The binder covered a surface formed by two helices and the adjoining loops of the target, a DNA polymerase beta domain protein region from Clostridia. Hydrophobic side chains lay there among acidic and polar ones. All structures and outcomes described here were computed, and none was measured experimentally.

Target sequence: MTKLFDDLSTYFSQFGEIKAAYLFGSCAVGRNNSMSDIDIAVLLKDGTNNHDKKIELLAGLVELGYDNVDLAILNDMSIVGRYEVIKHNKILYADDDFDVHSYSSLVIRQYLDFKPYLEVQRKYLKERIMNGE

Starting antibody Fv: VH: EVQLQESGPSLVKPSQTLSLTCSVTGDSKSSQSWSWIRKFPGNKLEYMGYIGSSGSTYYHPSLKSRISITRDTSKNQHYLQLSSVTTEDTATYYCANLFSGYWGEGTLVTVSA VL: DIVLTQSPATLSVTPGDSVSLSCRASQSVSSFLHWYQQKSHESPRLLIKYADKLMSGIPSRFSGSGSGTDFTLSINSVETEDFGMYFCQQSYNKQQTFGGGTKLEIK

This is the structural model for those sequences.
């Protein structure tokens, strides 16, 4: 796990387009096994072609020896998805000019502000289903 | 295939600004981070810095006060500026993508009074 | 700075010989060590990435090994086109560095 974290942290530091990279999913909470997918999400700087960068990043990870990575682009995720990425705060890399901790706090606040609306929406859907509509 | 070509003056006087252009041709869609490296007399290589696809930059700390790397994406060109040069800046200058391993041919710049 | 020390500085061999070139880092660079070849009047050519990953189009007589601080580039049965300079490079941190090089020359 230390080698994995160090390798991934170093790898992402090679790219100037990356604001932050997070480890999430089972690897972030220590429930992974040796063959589990490695769930990684990256936050890219404005002006980056996200699709092309994702392909480049995955190809380089295979070259490094990691062909079991599931890579997500935080920029393209919903607030619920972003929260799932950052909630365990396992930061692999953050650009020196980027305040990753403030970003993580912002995502948490946005999720918590959004969560009551999501619960209301779920409640109405549940009620419509129970009423046979 | 990607091809890189450095261009600019081969002779620069001390205290002036060295300005070089890197022109990129071929399939550059998959590789958008460009570095500048120089090779001193005696075969010592020095990594100077890079510019990424977002326009973000990194500069070697020893050069940080004198270096600027910029780009023009419409021309597929990247530029190096190194101010206040001395004879110790005499080197062959390369542009490269160090991730993919594509290097330009290099251009010798001599700084001489 | 992470200093990369290459040895020997010059290696004189006959085509057909097998050789090993050494690169030693002043601190661990994990597997973030790469090998380049540069022939006279040519640009550097990336041979090996991440210590042991052979780049596409590079002959299989080239191989790399090592991790941490000690790295080796091996050439099995040197061919006449292999003579030139060989550099190691680390990308472990943003302040990337290169070794001083090993000149592979004909005996």
């Amino acid at each position: 796990m230390t080698k994995l974290f160090d390798d991934l942290s170093t790898y992402f530091s090679q790219f100037g387009e990356i604001k932050a990279a997070y480890l999430f999913g089972s690897c972030a909470v220590g429930r992974n096994n040796s063959m589990s997918d490695i769930d990684i999400a990256v936050l890219l700087k404005d002006g980056t072609n996200n699709h092309d960068k994702k392909i480049e990043l995955l190809a380089g990870l295979v070259e490094l020896g990691y062909d079991n990575v599931d890579l997500a682009i935080l920029n393209d995720m919903s607030i619920v998805g972003r929260y799932e990425v950052i909630k365990h705060n396992k930061i692999l890399y953050a650009d020196d000019d980027f305040d990753v901790h403030s970003y993580s706090s912002l995502v948490i606040r946005q999720y918590l502000d959004f969560k009551p609306y999501l619960e209301v929406q779920r409640k109405y859907l549940k009620e419509r289903i129970m009423n046979g509509e | 295939e990607v091809q890189l070509q450095e261009s600019g003056p081969s002779l620069v006087k001390p205290s002036q600004t060295l300005s070089l252009t890197c022109s990129v041709t071929g399939d550059s869609k998959s590789s958008q981070s460009w570095s500048w490296i120089r090779k001193f007399p005696g075969n010592k290589l020095e990594y100077m810095g890079y510019i990424g696809s977002s326009g973000s930059t990194y500069y070697h700390p020893s050069l940080k006060s004198r270096i600027s790397i910029t780009r023009d994406t419409s021309k597929n060109q990247h530029y190096l500026q190194l101010s206040s040069v001395t004879t110790e800046d005499t080197a062959t200058y390369y542009c490269a993508n160090l991730f993919s391993g594509y290097w330009g041919e290099g251009t010798l710049v001599t700084v001489s009074a | 700075d992470i200093v990369l020390t290459q040895s020997p500085a010059t290696l004189s061999v006959t085509p057909g010989d097998s050789v090993s070139l050494s690169c030693r880092a002043s601190q661990s660079v994990s597997s973030f060590l790469h090998w380049y070849q540069q022939k006279s009047h040519e640009s550097p050519r990336l041979l090996i990435k991440y210590a042991d990953k052979l780049m596409s189009g590079i002959p299989s007589r080239f191989s790399g090994s090592g991790s941490g601080t000690d790295f080796t580039l091996s050439i099995n049965s040197v061919e006449t086109e292999d003579f030139g300079m060989y550099f190691c490079q680390q990308s472990y941190n943003k302040q990337q560095t290169f070794g001083g090089g090993t000149k592979l020359e004909i005996k």

Residues are numbered sequentially along each chain, without an antibody numbering scheme. Initially, the heavy chain hydrogen-bonded to target loop residues G16 and E17, and its F99 rested against target Y11, F15, E56 and G60. The light chain spanned both helices, around target D7 to Q14 and E63 to L64. Each round altered the reference, the best design up to that point, and was compared with it.

## Round 1

Heavy-chain S33->N (CDR-H1) + light-chain K53->R (CDR-L2) made the design more likely to bind, by the model. N33 traded serine's hydrogen bond with target E17 for bonds to the backbone of target Q14 and G16. Light-chain K53 had only grazed the target, whereas arginine lay against target E63 and hydrogen-bonded to its backbone, plausibly helped by its broad, positive end group.

Heavy-chain S31 also gained contact with target K53, while heavy-chain Y50 lost its bond to target G16, and light-chain F32 and S91 lost target Q14. Neither change could be credited alone, and both entered the reference.

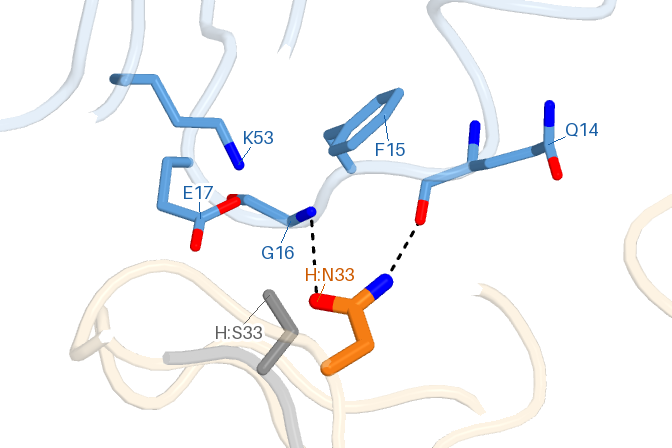
Heavy-chain S33->N near target Q14, F15, G16 and E17, with the old side chain gray, the new one orange and target residues blue. Here and below, any dashes link polar atoms that lie close in one sampled model; the description keeps to bonds found in a majority of the models.

## Round 2

With light-chain F32->V + R53->L, the design was expected to be a much weaker binder. F32, in CDR-L1, had covered target D7, T10, Y11 and L64, a patch probably too wide for valine. Leucine lacked the charge and side-chain hydrogen-bond donors that R53 had offered target E63. The model could not place the variant reliably, and the reference stood.

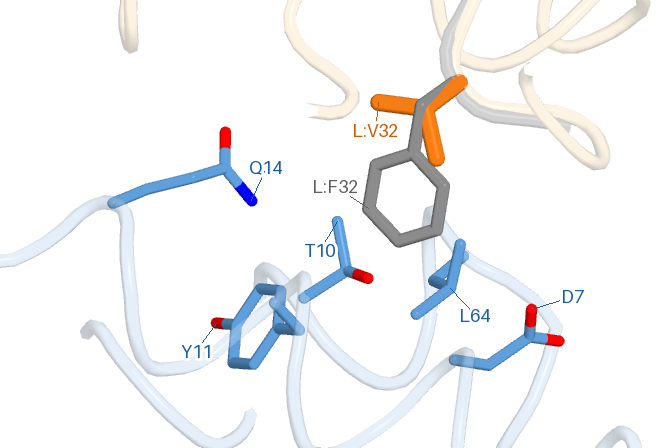
Light-chain F32->V, laid onto the reference pose, with target D7, T10, Y11, Q14 and L64.

## Round 3

Heavy-chain S56->R (CDR-H2) + F99->Y (CDR-H3) was predicted to destabilize the complex severely. S56 had hydrogen-bonded to target K45, which might repel an arginine. F99 had rested on target Y11 and F15, where an added hydroxyl may have found neither room nor a partner. No dependable structure emerged to test either idea, and both changes were dropped.

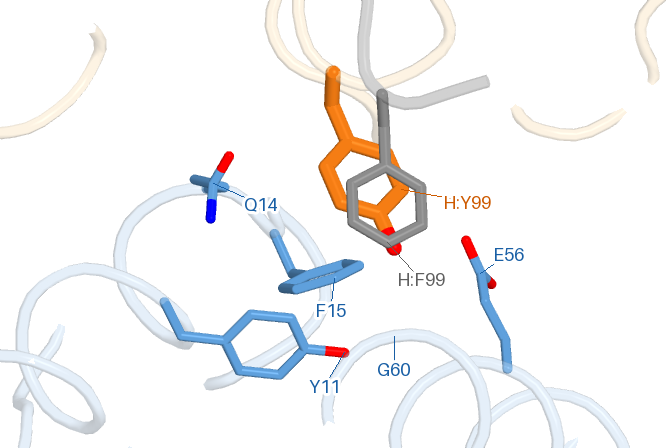
Heavy-chain F99->Y with target Y11, Q14, F15, E56 and G60.

## Round 4

By the model, heavy-chain S31->K (CDR-H1) + S54->N (CDR-H2) left the design less likely to bind. S31 had hydrogen-bonded to target E56 and, through its backbone, to target K53, but lysine made no lasting contact. S54 had lain against target K45, whereas asparagine only brushed K45 and G16. Heavy-chain N33 also lost its bond to target G16. Longer side chains thus seemed a poorer fit for at least one of these lysine-flanked sites, and the reference was kept.

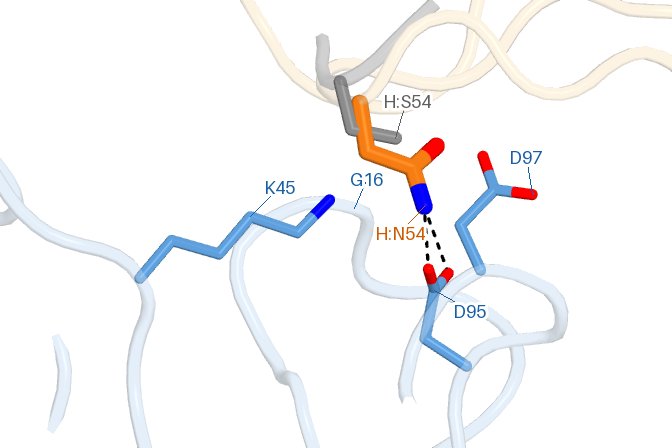
Heavy-chain S54->N, with the reference binder laid onto the new pose, near target G16, K45, D95 and D97.

## Round 5

Light-chain F32->H + Y50->I made the design far less likely to bind, by the model. Histidine offered a smaller, more polar ring to the patch around target Y11 and L64. Isoleucine replaced the flat CDR-L2 ring that had lain on target E63 and L64. Either change could have loosened the packing around L64, but the binding arrangement was too uncertain to tell. Neither was retained.

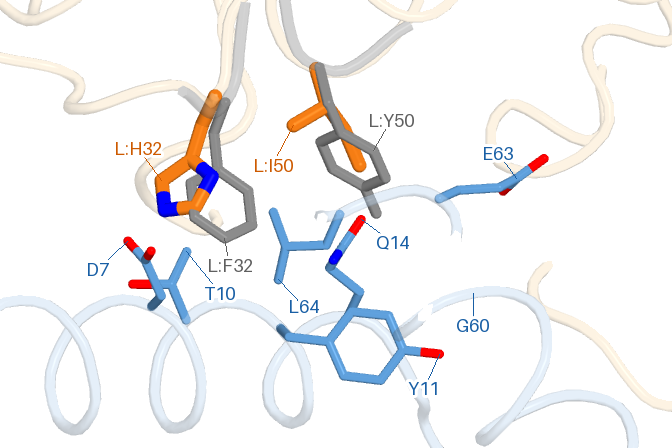
Light-chain F32->H + Y50->I, laid onto the reference pose, with target D7, T10, Y11, Q14, G60, E63 and L64.

## Round 6

Light-chain Y50->N alone was predicted to destabilize the complex greatly. Tyrosine had covered target E63 and L64, and with asparagine the model settled on no clear arrangement. This suggested that the site needed a broad ring, which the isoleucine of round 5 also lacked. Y50 stayed.

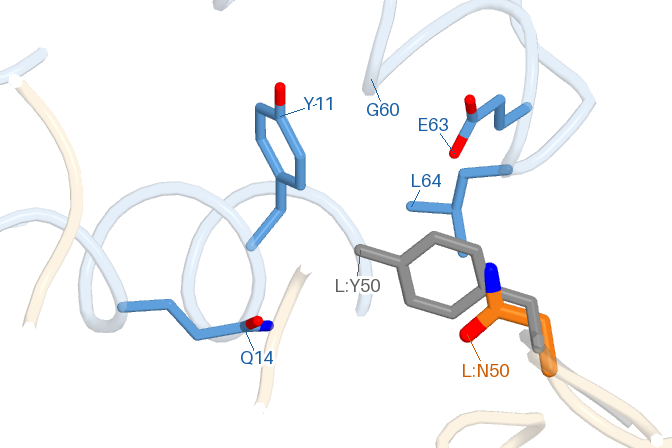
Light-chain Y50->N with target Y11, Q14, G60, E63 and L64.

## Round 7

A much weaker binder was expected from light-chain K49->N. This framework lysine had lain against target E63 and formed a salt bridge with it. Short, neutral asparagine could supply neither the reach nor the charge, a likely reason why the variant could not be docked convincingly. The reference kept K49.

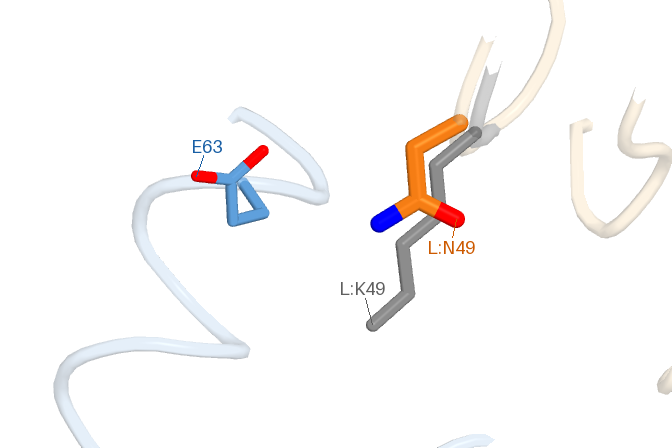
Light-chain K49->N beside target E63.

## Round 8

Heavy-chain Q32->R (CDR-H1) + G52->S (CDR-H2) was predicted to stabilize the complex. Q32 had touched target E56, but arginine made no persistent contact despite its complementary charge. G52 had not engaged the target, whereas serine fitted against target G16 and E17, perhaps filling a small gap.

Heavy-chain S30 gained hydrogen bonds to target N49 and D52, while heavy-chain N33 lost its bond to target G16 and heavy-chain S54 left target K45. The benefit could have come from direct packing or an adjustment of CDR-H1, so it could not be assigned to one change. The pair became part of the reference.

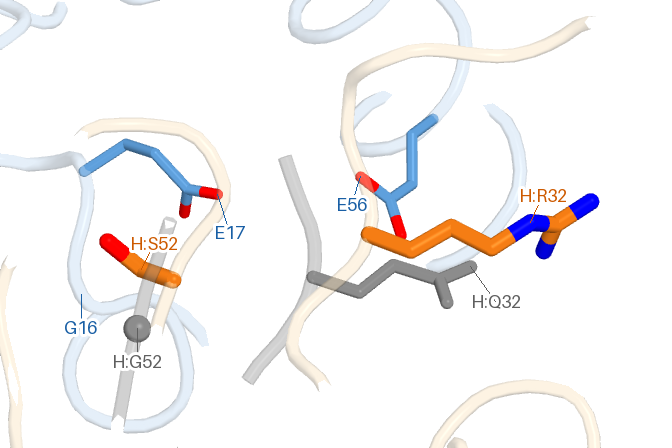
Heavy-chain Q32->R + G52->S with target G16, E17 and E56.

## Round 9

The combination heavy-chain S52->K + light-chain F32->N was expected to give a far weaker binder. Lysine may have been too long for the space serine occupied against target G16 and E17. Asparagine removed the aromatic face presented to target Y11 and L64. The modelled placement was unreliable, and the reference was unchanged.

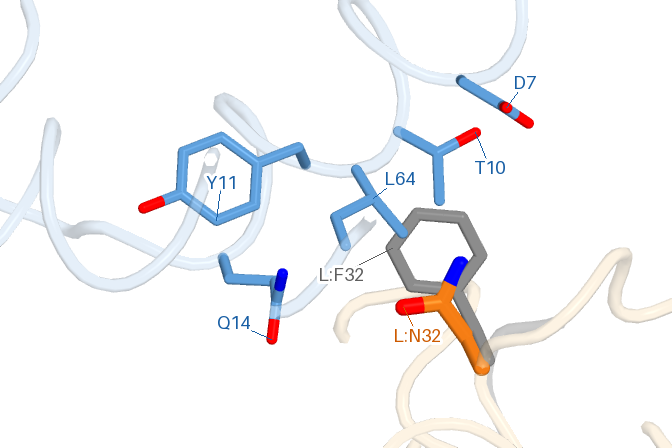
Light-chain F32->N, laid onto the reference pose, with target D7, T10, Y11, Q14 and L64.

## Round 10

Heavy-chain N33->S, a return to the starting residue, made the design more likely to bind, by the model. N33 had by then been only skimming target Q14 to E17, and serine restored the hydrogen bond to E17. That bond apparently outweighed the loss of contacts between heavy-chain S31 and target E56, and between heavy-chain F99 and target Y11. The result hinted that light-chain R53 had driven the gain in round 1, although the surrounding residues had since changed. S33 was carried forward.

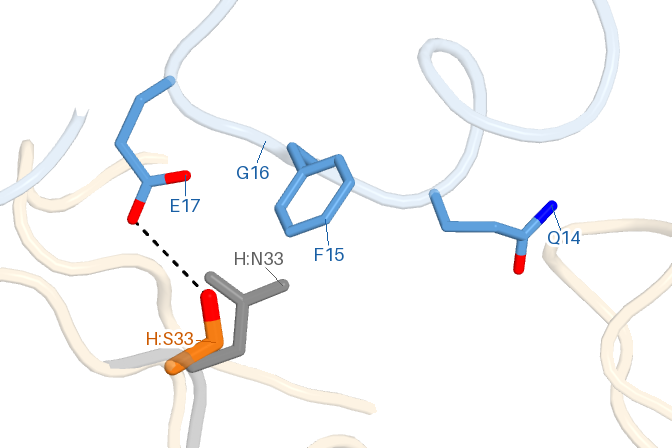
Heavy-chain N33->S with target Q14, F15, G16 and E17.

## Round 11

For heavy-chain S53->R + light-chain F32->I, the prediction was a strongly destabilized complex. S53, in CDR-H2, had held target E17 through both backbone and side-chain hydrogen bonds, a close fit that arginine might disrupt despite its favorable charge. Isoleucine removed the ring lying on target Y11 and L64. With no trustworthy structure, the two effects could not be separated, and both changes were discarded.

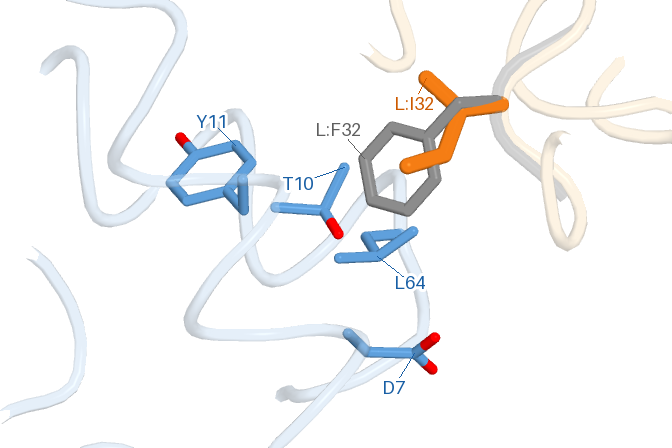
Light-chain F32->I, laid onto the reference pose, with target D7, T10, Y11 and L64.

## Round 12

Heavy-chain S33->I was expected to make a much weaker binder. Serine had hydrogen-bonded to target E17, and the isoleucine variant found no well-defined position on the target. Serine and asparagine could both bond to this loop, so a branched, nonpolar side chain probably crowded it while offering nothing in return. S33 remained.

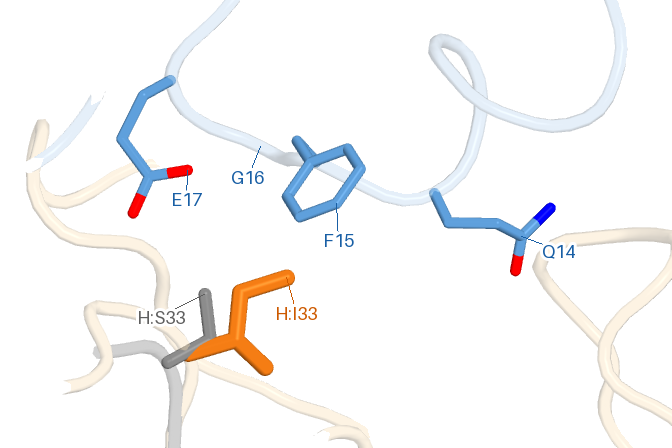
Heavy-chain S33->I, laid onto the reference pose, with target Q14, F15, G16 and E17.

## Round 13

Binding became far less likely, by the model, after heavy-chain S56->R + light-chain Y50->Q. S56 had bridged target K45 and the backbone of target G16, and Y50 had covered target E63 and L64. The variant's orientation was unresolved. Loss of the ring might have sufficed, as in round 6, so the cost of R56 remained unknown. The reference was retained.

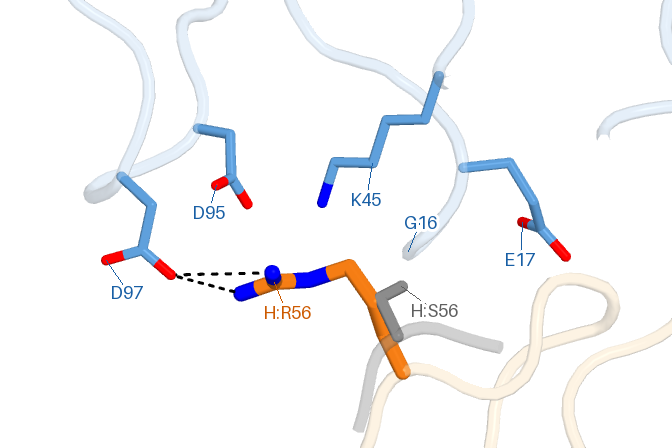
Heavy-chain S56->R with target G16, E17, K45, D95 and D97.

## Round 14

On its own, light-chain F32->I was predicted to destabilize the complex sharply. Without the ring against target D7, T10, Y11 and L64, no credible binding mode was found. Hydrophobicity alone therefore seemed insufficient, and phenylalanine's size and flatness probably mattered, consistent with the valine, histidine and asparagine variants. This change could also have accounted for round 11 by itself. F32 was kept.

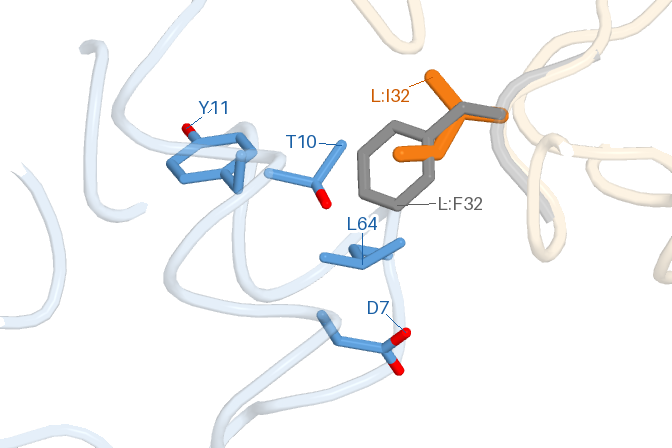
Light-chain F32->I, laid onto the reference pose, against target D7, T10, Y11 and L64.

## The resulting design

The best design came from round 10 and differed from the start by heavy-chain Q32->R + G52->S + light-chain K53->R. It was expected to be a much stronger binder than the starting Fv, and its interface was modelled with confidence.

Final sequence: VH: EVQLQESGPSLVKPSQTLSLTCSVTGDSKSSRSWSWIRKFPGNKLEYMGYISSSGSTYYHPSLKSRISITRDTSKNQHYLQLSSVTTEDTATYYCANLFSGYWGEGTLVTVSA VL: DIVLTQSPATLSVTPGDSVSLSCRASQSVSSFLHWYQQKSHESPRLLIKYADRLMSGIPSRFSGSGSGTDFTLSINSVETEDFGMYFCQQSYNKQQTFGGGTKLEIK

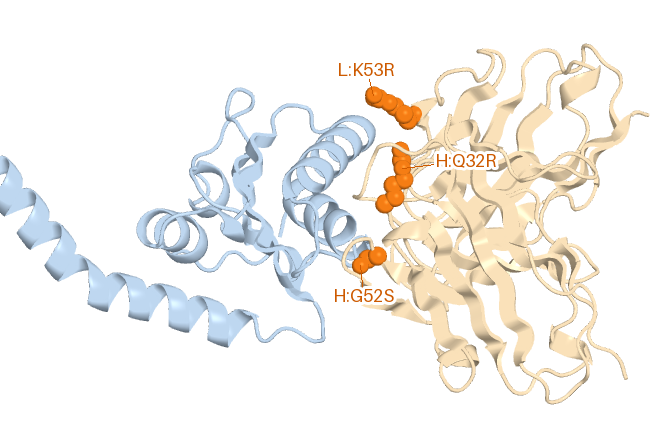
The final complex, with the target pale blue, the binder pale orange and side chains that differ from the start as orange spheres.

## What the predictions favored

On the helices, the predictions favored broad aromatic rings: light-chain F32 over target D7, T10, Y11 and L64, and light-chain Y50 over target E63 and L64. Heavy-chain F99 supplied another against target F15, E56 and G60, though it was never changed alone. Target E63 favored long, positive neighbors, clearly light-chain K49 and probably R53.

At the target's G16 and E17 loop, the preference was for small hydroxyl side chains, best established for heavy-chain S33 and supported less directly for S52, S53 and S56. Heavy-chain S30 and S31 extended the hydrogen bonding to target N49, D52 and K53. The predictions argued against replacing the light-chain rings with smaller or nonaromatic residues, removing the salt bridge to target E63, or putting a bulky nonpolar residue at heavy-chain position 33. Long, basic replacements for the heavy-chain serines also appeared only in poorer designs, although always alongside another change.